The target is the S1 motif domain of small ribosomal subunit protein bS1 from Helicobacter pylori.

Target sequence: TEPVLGVVRQITPFGIFVKFKGIDGLVHYSEISHKGPVNPEKYYKEGDEVYVKAIAYDEEKRRLSLSIK

Starting nanobody, numbered sequentially along the chain: QVQLQESGGGLVQAGDSLRLSCAASGRTSGLIEMGWFRQAPGKEREFVAGIEWSLGITHYADFVKGRFTISRDNVKNTVYLQMNSLKPEDTAVYYCAALVDVLRGGRRVATDYWGQGTQVTVSS

Predicted starting complex, target first:
């Protein structure tokens, strides 16, 4: 799928939450760049724009799993 | 509001295996992910492995290199870390962590919870 632009809404120890088109998604720590940060808190902040790809959709929680890779 | 109870740490020799367990209790209906972090003396805490609760998707740090396997029991709200081929470099306190949706003003807010940690010591 083609990457889409989202906005970082929350940083957690497991990764970052990104919103696009009104949908929340989690970019997990392991789905950030291969050269990327070992600690997302050092590299991202709320409001940052990031390009993301959808990996999976959780119908029950209405939440996407996302990747920056 | 979520309590995490770790078990299974200990002292072993290089090449040995250990299995860590972590049970979540309390308000677990919003559970997003559970996983493991570790911290060795003088080092920053680092991610080891995680499992997304709804879909069961697993994630591993690069240093794991297939030596550790994360799994879960949905009924018991328990996560396990099977650690094989342990090395002295794996010596650390291992922390269970959970990420849980909490409703605030009708919005989901992800909140992290942590266990007390369990010591894993690997002698050469």
């Amino acid at each position: 799928t083609e990457p889409v632009l989202g906005v970082v809404r929350q940083i957690t120890p497991f990764g970052i939450f990104v919103k696009f088109k009104g949908i929340d998604g989690l970019v997990h720590y392991s789905e950030i760049s291969h050269k990327g940060p070992v600690n997302p808190e050092k590299y991202y902040k709320e409001g940052d724009e990031v390009y993301v790809k959808a990996i999976a959709y959780d119908e029950e929680k209405r939440r996407l799993s996302l990747s920056i890779k | 509001q979520v309590q995490l109870q770790e078990s299974g740490g200990g002292l072993v020799q290089a090449g040995d295996s250990l299995r860590l367990s972590c049970a979540a209790s309390g308000r677990t209906s919003g559970l997003i992910e559970m996983g493991w972090f570790r911290q060795a003396p003088g080092k920053e805490r680092e991610f080891v492995a995680g499992i997304e609760w709804s879909l069961g998707i697993t994630h591993y740090a690069d240093f794991v290199k297939g030596r550790f396997t994360i799994s879960r029991d949905n009924v018991k709200n328990t996560v396990y870390l099977q650690m094989n081929s342990l090395k002295p470099e794996d010596t650390a306190v291992y922390y269970c962590a959970a990420l849980v949706d909490v409703l605030r003003g009708g919005r989901r807010v992800a909140t992290d919870y942590w266990g007390q940690g369990t010591q894993v010591t690997v002698s050469s």

All structures and outcomes here come from computational prediction, and none from measurement.

The first mutant carries D101E and D112M, and its predicted affinity roughly matches that of the starting design. Glu101 keeps the salt bridge that Asp101 makes with the target's Arg63. Met112 extends its position's contact from target Pro13 to Phe14, but the binder's Glu52 loses a hydrogen bond to target Ser65. The starting design remains the current lead.

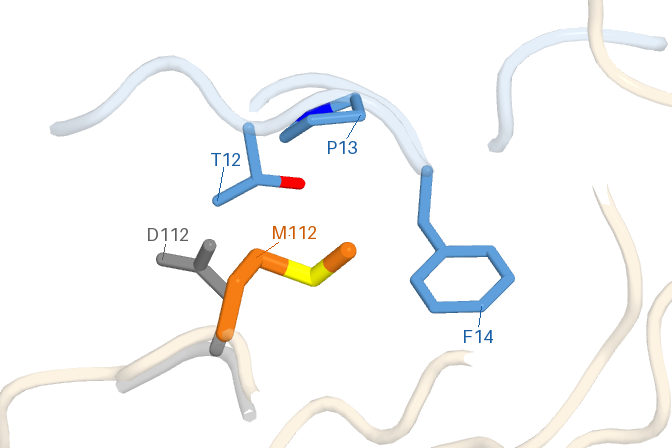
D112M beside target Thr12, Pro13 and Phe14, with the old side chain gray, the new one orange and target residues blue. Each close-up shows one of several predicted models, with close polar atoms joined by dashes; the discussion ignores those that don't recur across predictions.

Our calculations indicate that G30S, T58R and D112L together favor complex formation. Ser30 only grazes target Lys61, as glycine does, and position 58 stays out of steady contact. Leu112 covers both Pro13 and Phe14, a greasy target patch that plausibly suits it better than aspartate, though these substitutions are not tested separately. This mutant becomes the current lead.

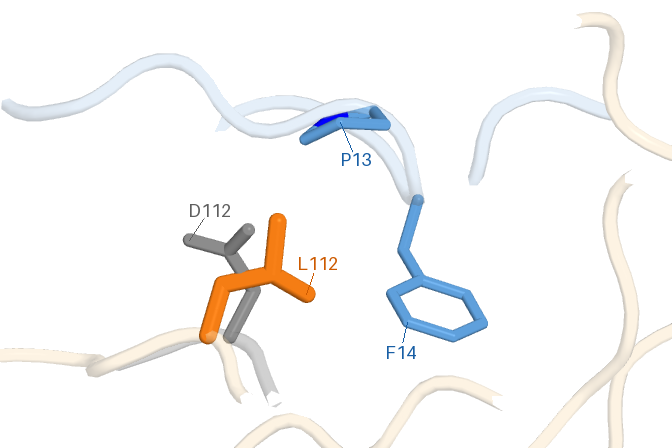
D112L beside target Pro13 and Phe14.

If S29T, E33L and G35K are made, binding is likely to be far poorer. No reliable pose emerges, so we can reason only from the current lead. There, Glu33 hydrogen-bonds to target His28, which a leucine side chain cannot do, and Gly35 lies near target Phe14, where lysine may not fit.

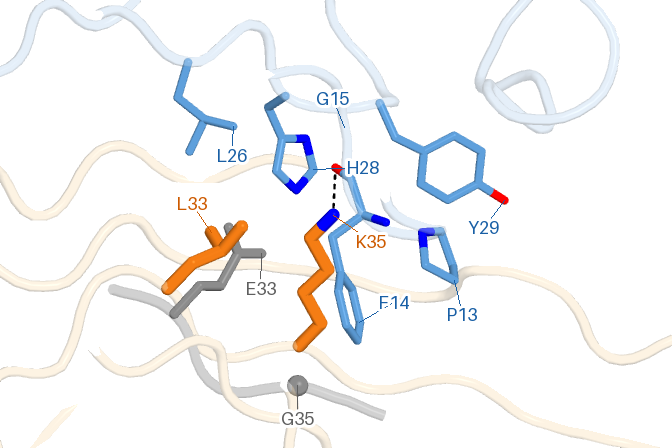
E33L and G35K near target Phe14, His28 and Tyr29.

Given R108W, the model expects diminished binding. In CDR3, Arg108 forms a salt bridge with target Asp24 and hydrogen-bonds to the backbone of Lys61 and Arg62, despite the like charge of nearby Arg63. Tryptophan gives up these interactions and finds no lasting contact in return.

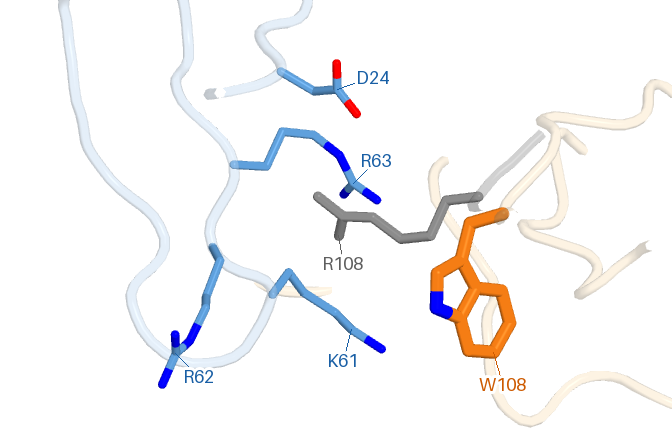
R108W near target Asp24, Lys61, Arg62 and Arg63.

The mutant with E33D, G35Q and E52L has a much lower predicted affinity than the current lead, and cannot be placed on the target with confidence. Aspartate shortens the reach toward target His28, glutamine adds bulk near Phe14, and leucine replaces an acid lying close to His28 and Ser65. Any of these could be responsible.

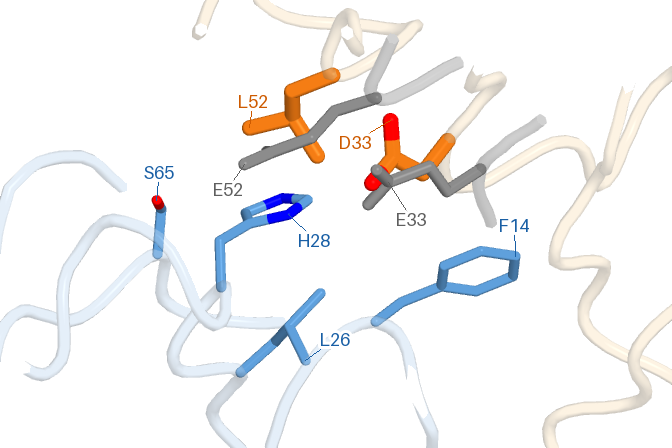
E33D and E52L near target Phe14, Leu26, His28 and Ser65.

Our calculations indicate that R108Q disfavors complex formation. Glutamine can donate hydrogen bonds, yet it keeps none of arginine's contacts with target Asp24, Lys61 and Arg62. As with tryptophan, the loss seems to go unrepaid, even though the binder's Ile32 now touches target Arg63.

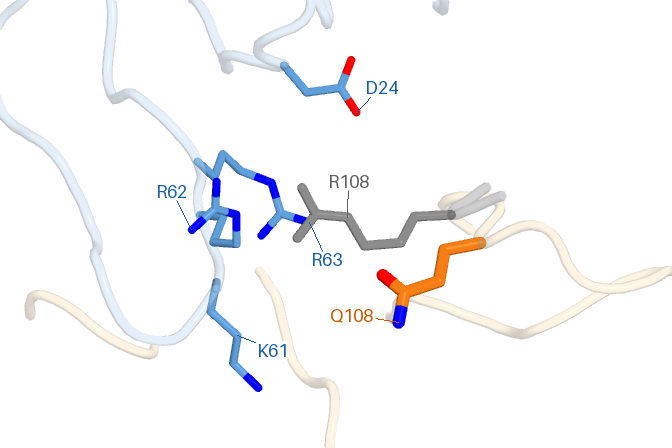
R108Q near target Asp24, Lys61, Arg62 and Arg63.

If L55S and R108L are made, binding is likely to be better. Ser55 gives up leucine's contact with target Asp58, while Leu108 trades arginine's polar interactions for packing against target Lys61, whose side chain is largely hydrocarbon. The pose shifts: the binder's Glu33 gains a hydrogen bond to target Tyr29, its Arg45 pairs with target Glu41, and its Phe47 leaves target Phe14 and His28.

Arginine at 108 is therefore dispensable in this new arrangement, although neither substitution can take the credit alone. Both pass into the current lead.

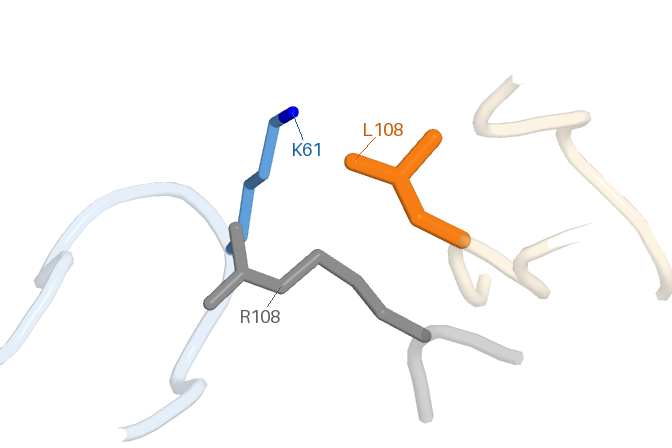
R108L beside target Lys61, with the old binder laid onto the new pose.

Given D101E, A110V and L112D, the model expects greatly diminished binding. Asp101 in the current lead pairs with both Lys61 and Arg63 of the target, but Glu101 keeps only Arg63. Val110 retains contact with target Phe17 and adds a backbone hydrogen bond to Gln10, while Asp112 lets go of Phe14. The pose moves again, and the binder's Glu33 loses target Tyr29, so the cost may be spread across the interface.

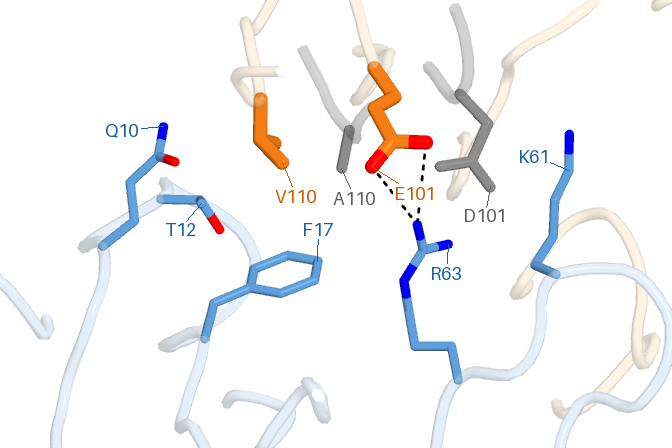
A110V and D101E near target Gln10, Phe17, Lys61 and Arg63.

The mutant with G50Q and D101Y shows a large drop in predicted affinity and yields no trustworthy pose. Tyrosine cannot reproduce the salt bridges from Asp101 to target Lys61 and Arg63. Gly50 sits just off target Tyr29, where glutamine might crowd the interface. We cannot separate these effects.

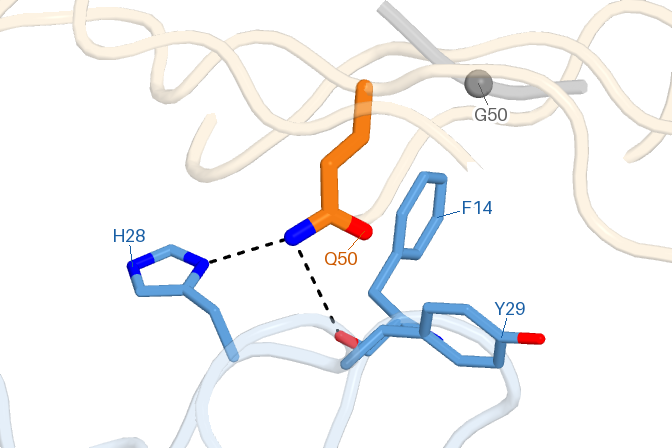
G50Q near target Phe14, His28 and Tyr29.

Our calculations indicate that A110P favors complex formation. Like alanine, proline rests against target Phe17, and its backbone adds a hydrogen bond to target Gln10. That bond also appears with valine and with the starting design's alanine, so it is not special to proline. The ring may help by stiffening CDR3 in a suitable shape. This mutant becomes the current lead.

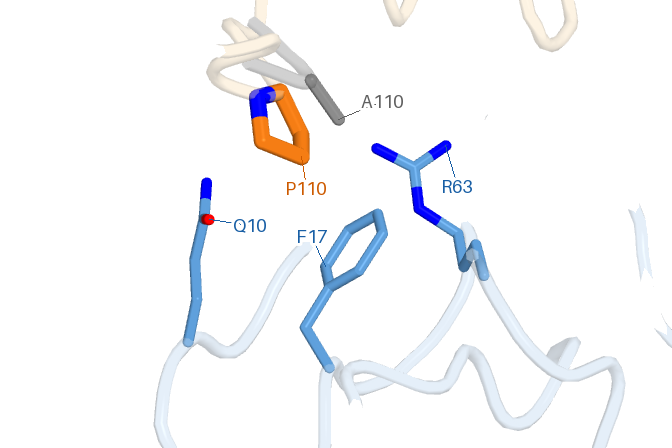
A110P near target Gln10, Phe17 and Arg63.

If E52D is made, binding is likely to be poorer. Glu52 in CDR2 lies against target His28, whereas aspartate, one methylene shorter, makes no persistent contact. Since the charge is unchanged, reach appears to be what matters.

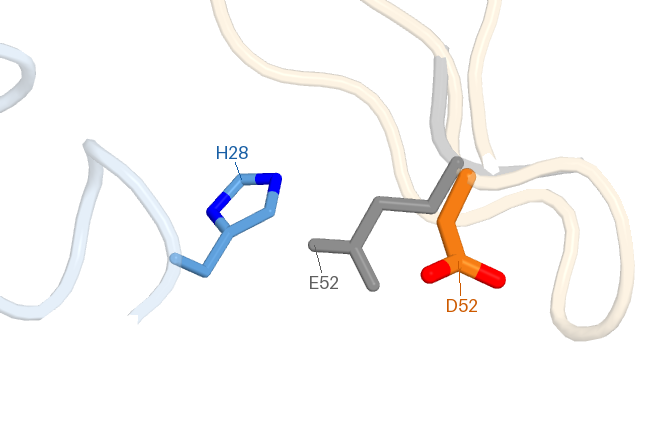
E52D beside target His28.

Given L99M and L112Y, the model expects sharply diminished binding. Leu99 nestles among the target's Thr12, Phe14 and Phe17, and methionine loses Phe17. Tyr112 keeps target Pro13 but exchanges Phe14 for Thr12, and the binder's Glu52 slips off target His28. Each substitution uncovers part of an aromatic ring, suggesting that shape matters here as well as hydrophobicity.

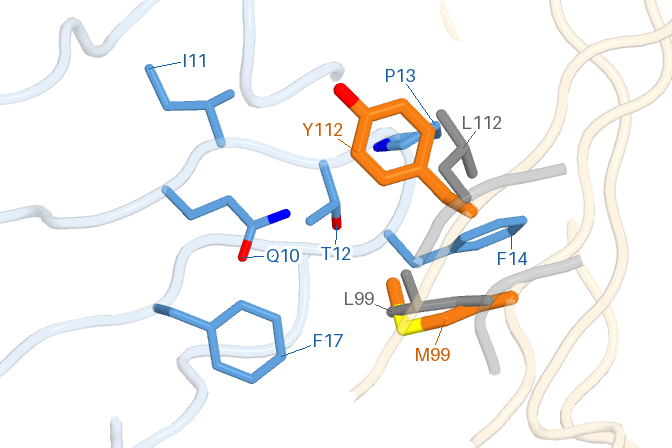
L99M and L112Y near target Thr12, Pro13, Phe14 and Phe17.

The mutant with G35S, A97V and L112T falls far below the current lead in predicted affinity. Ser35 now presses on target Phe14 and Val97 adds Pro13 to alanine's contact with Phe14, while Thr112 keeps only Pro13. Elsewhere, the binder's Phe37, Glu52 and Leu99 lose target Phe14, His28 and Thr12, respectively. Enlarging small residues around Phe14 may push their neighbors away, though the loss of Leu112 could matter as much.

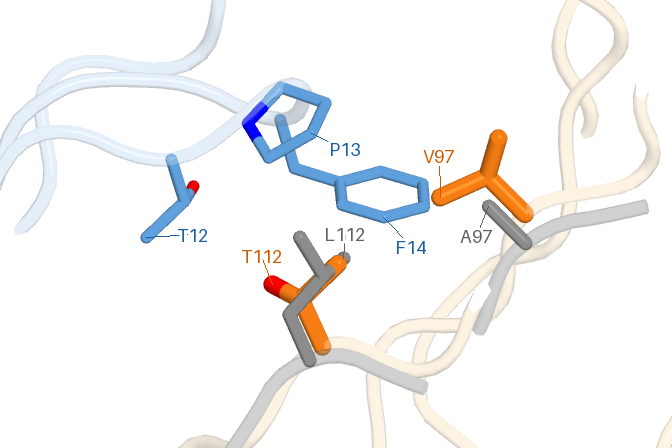
L112T and A97V near target Thr12, Pro13 and Phe14.

Our calculations indicate that L108E strongly disfavors complex formation. An acid near the target's Lys61 and Arg63 looks attractive, but glutamate forms no stable contact and forfeits leucine's packing on Lys61. The binder's Glu33 also loses target Tyr29, and its Phe47 moves from target Pro37 back to Phe14 and His28. Leucine may thus help to sustain the shifted arrangement.

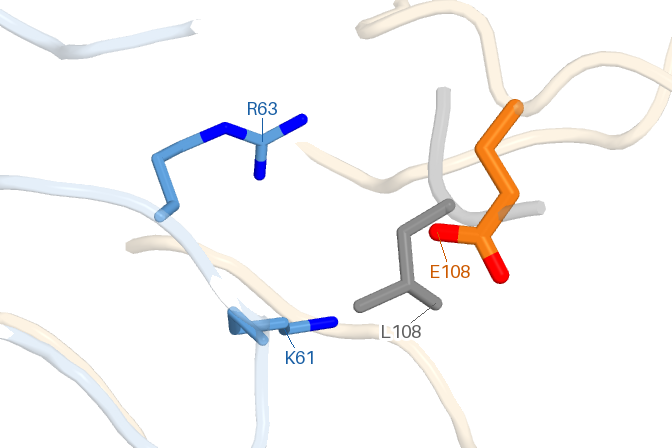
L108E near target Lys61 and Arg63.

If E33M is made, binding is likely to be much poorer. Methionine still touches target Phe14 and His28 and adds Leu26, but it loses glutamate's hydrogen bonds to His28 and Tyr29. The binder's Asp101 also parts from target Lys61. This single substitution suggests that polar bonding at position 33 is worth more than extra hydrophobic contact.

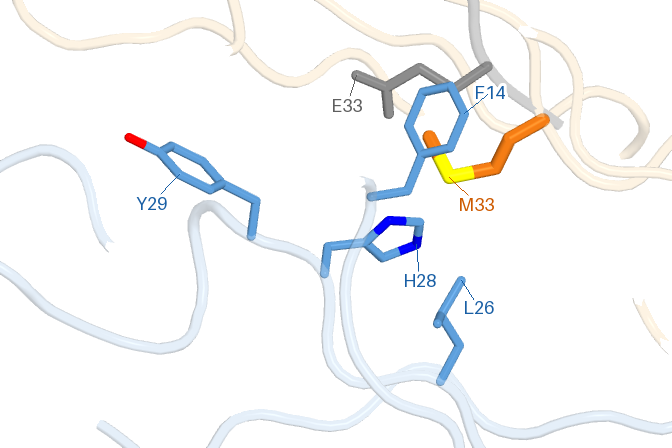
E33M near target Phe14, Leu26, His28 and Tyr29.

Given L112F, the model expects essentially unaltered binding. Phenylalanine preserves leucine's contacts with target Pro13 and Phe14 and adds Thr12. Unlike Tyr112 in the earlier double mutant, it stays on Phe14, which may be why it is tolerated. The added bulk brings no clear benefit, so the current lead keeps leucine.

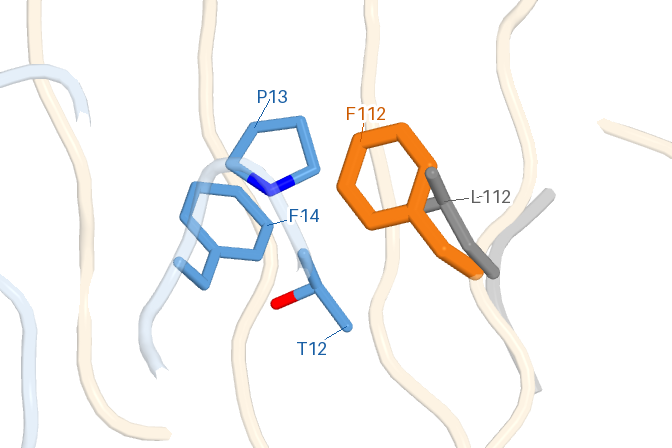
L112F beside target Thr12, Pro13 and Phe14.

The mutant with G50S, L99N and P110I has a far lower predicted affinity than the current lead. Ser50 gains contact with target Phe14 and a hydrogen bond to His28, while the binder's Glu33 loses its packing on His28 and its hold on Tyr29. Asn99 hydrogen-bonds to target Thr12 but abandons Phe17. Ile110 keeps proline's contacts and also leans on target Gln10. The new hydrogen bonds apparently fail to offset what is displaced.

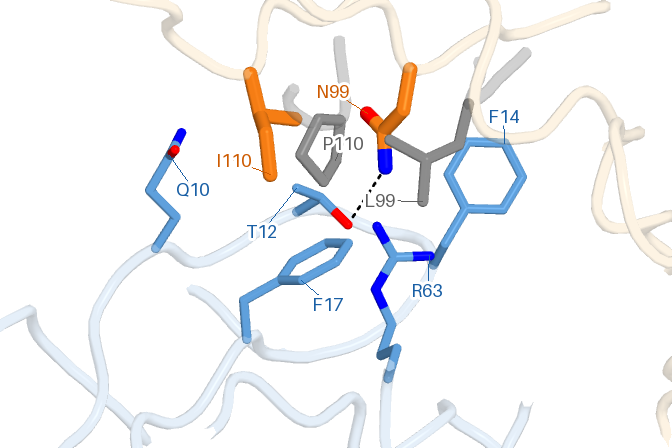
L99N and P110I near target Gln10, Thr12, Phe14 and Phe17.

The best design overall is the lead established by A110P. It carries G30S, L55S, T58R, R108L, A110P and D112L, has a confidently modelled interface, and is predicted to bind far better than the starting nanobody.

Final sequence: QVQLQESGGGLVQAGDSLRLSCAASGRTSSLIEMGWFRQAPGKEREFVAGIEWSSGIRHYADFVKGRFTISRDNVKNTVYLQMNSLKPEDTAVYYCAALVDVLRGGRLVPTLYWGQGTQVTVSS

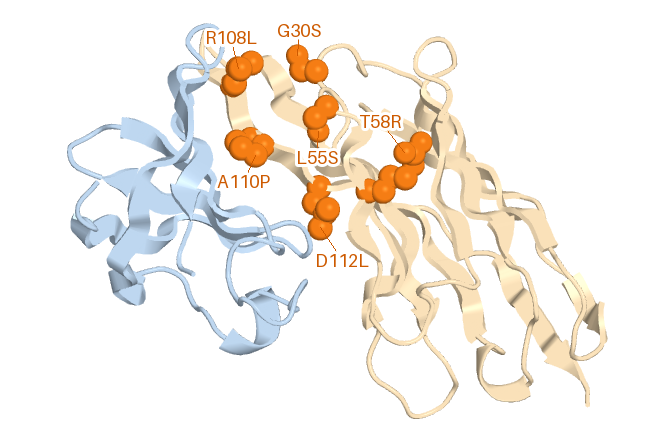
The whole final complex, with the target pale blue, the binder pale orange and side chains that differ from the start as orange spheres.

The predictions favor a binder that covers the target's Pro13, Phe14 and Phe17 with well-fitted nonpolar side chains. That means leucine at 99, proline at 110, and leucine or phenylalanine at 112, supported by Ala97 and the framework's Phe37 and Trp114. Around target His28 and Tyr29, they favor a hydrogen-bonding glutamate at 33 and the full reach of glutamate at 52, with Phe47 and His59 packed alongside. At the target's basic patch, Asp101 pairs with Lys61 and Arg63, and Leu108, introduced together with Ser55, lies against Lys61. The binder's Glu44 also pairs with target Lys42, though that contact is never varied.

The predictions argue against methionine at 33, aspartate at 52, and glutamate, glutamine or tryptophan at 108. Mutants that enlarge Gly35, Gly50 or Ala97, or replace Leu99, also fare badly in the calculations, but always alongside other substitutions, so those warnings are less certain.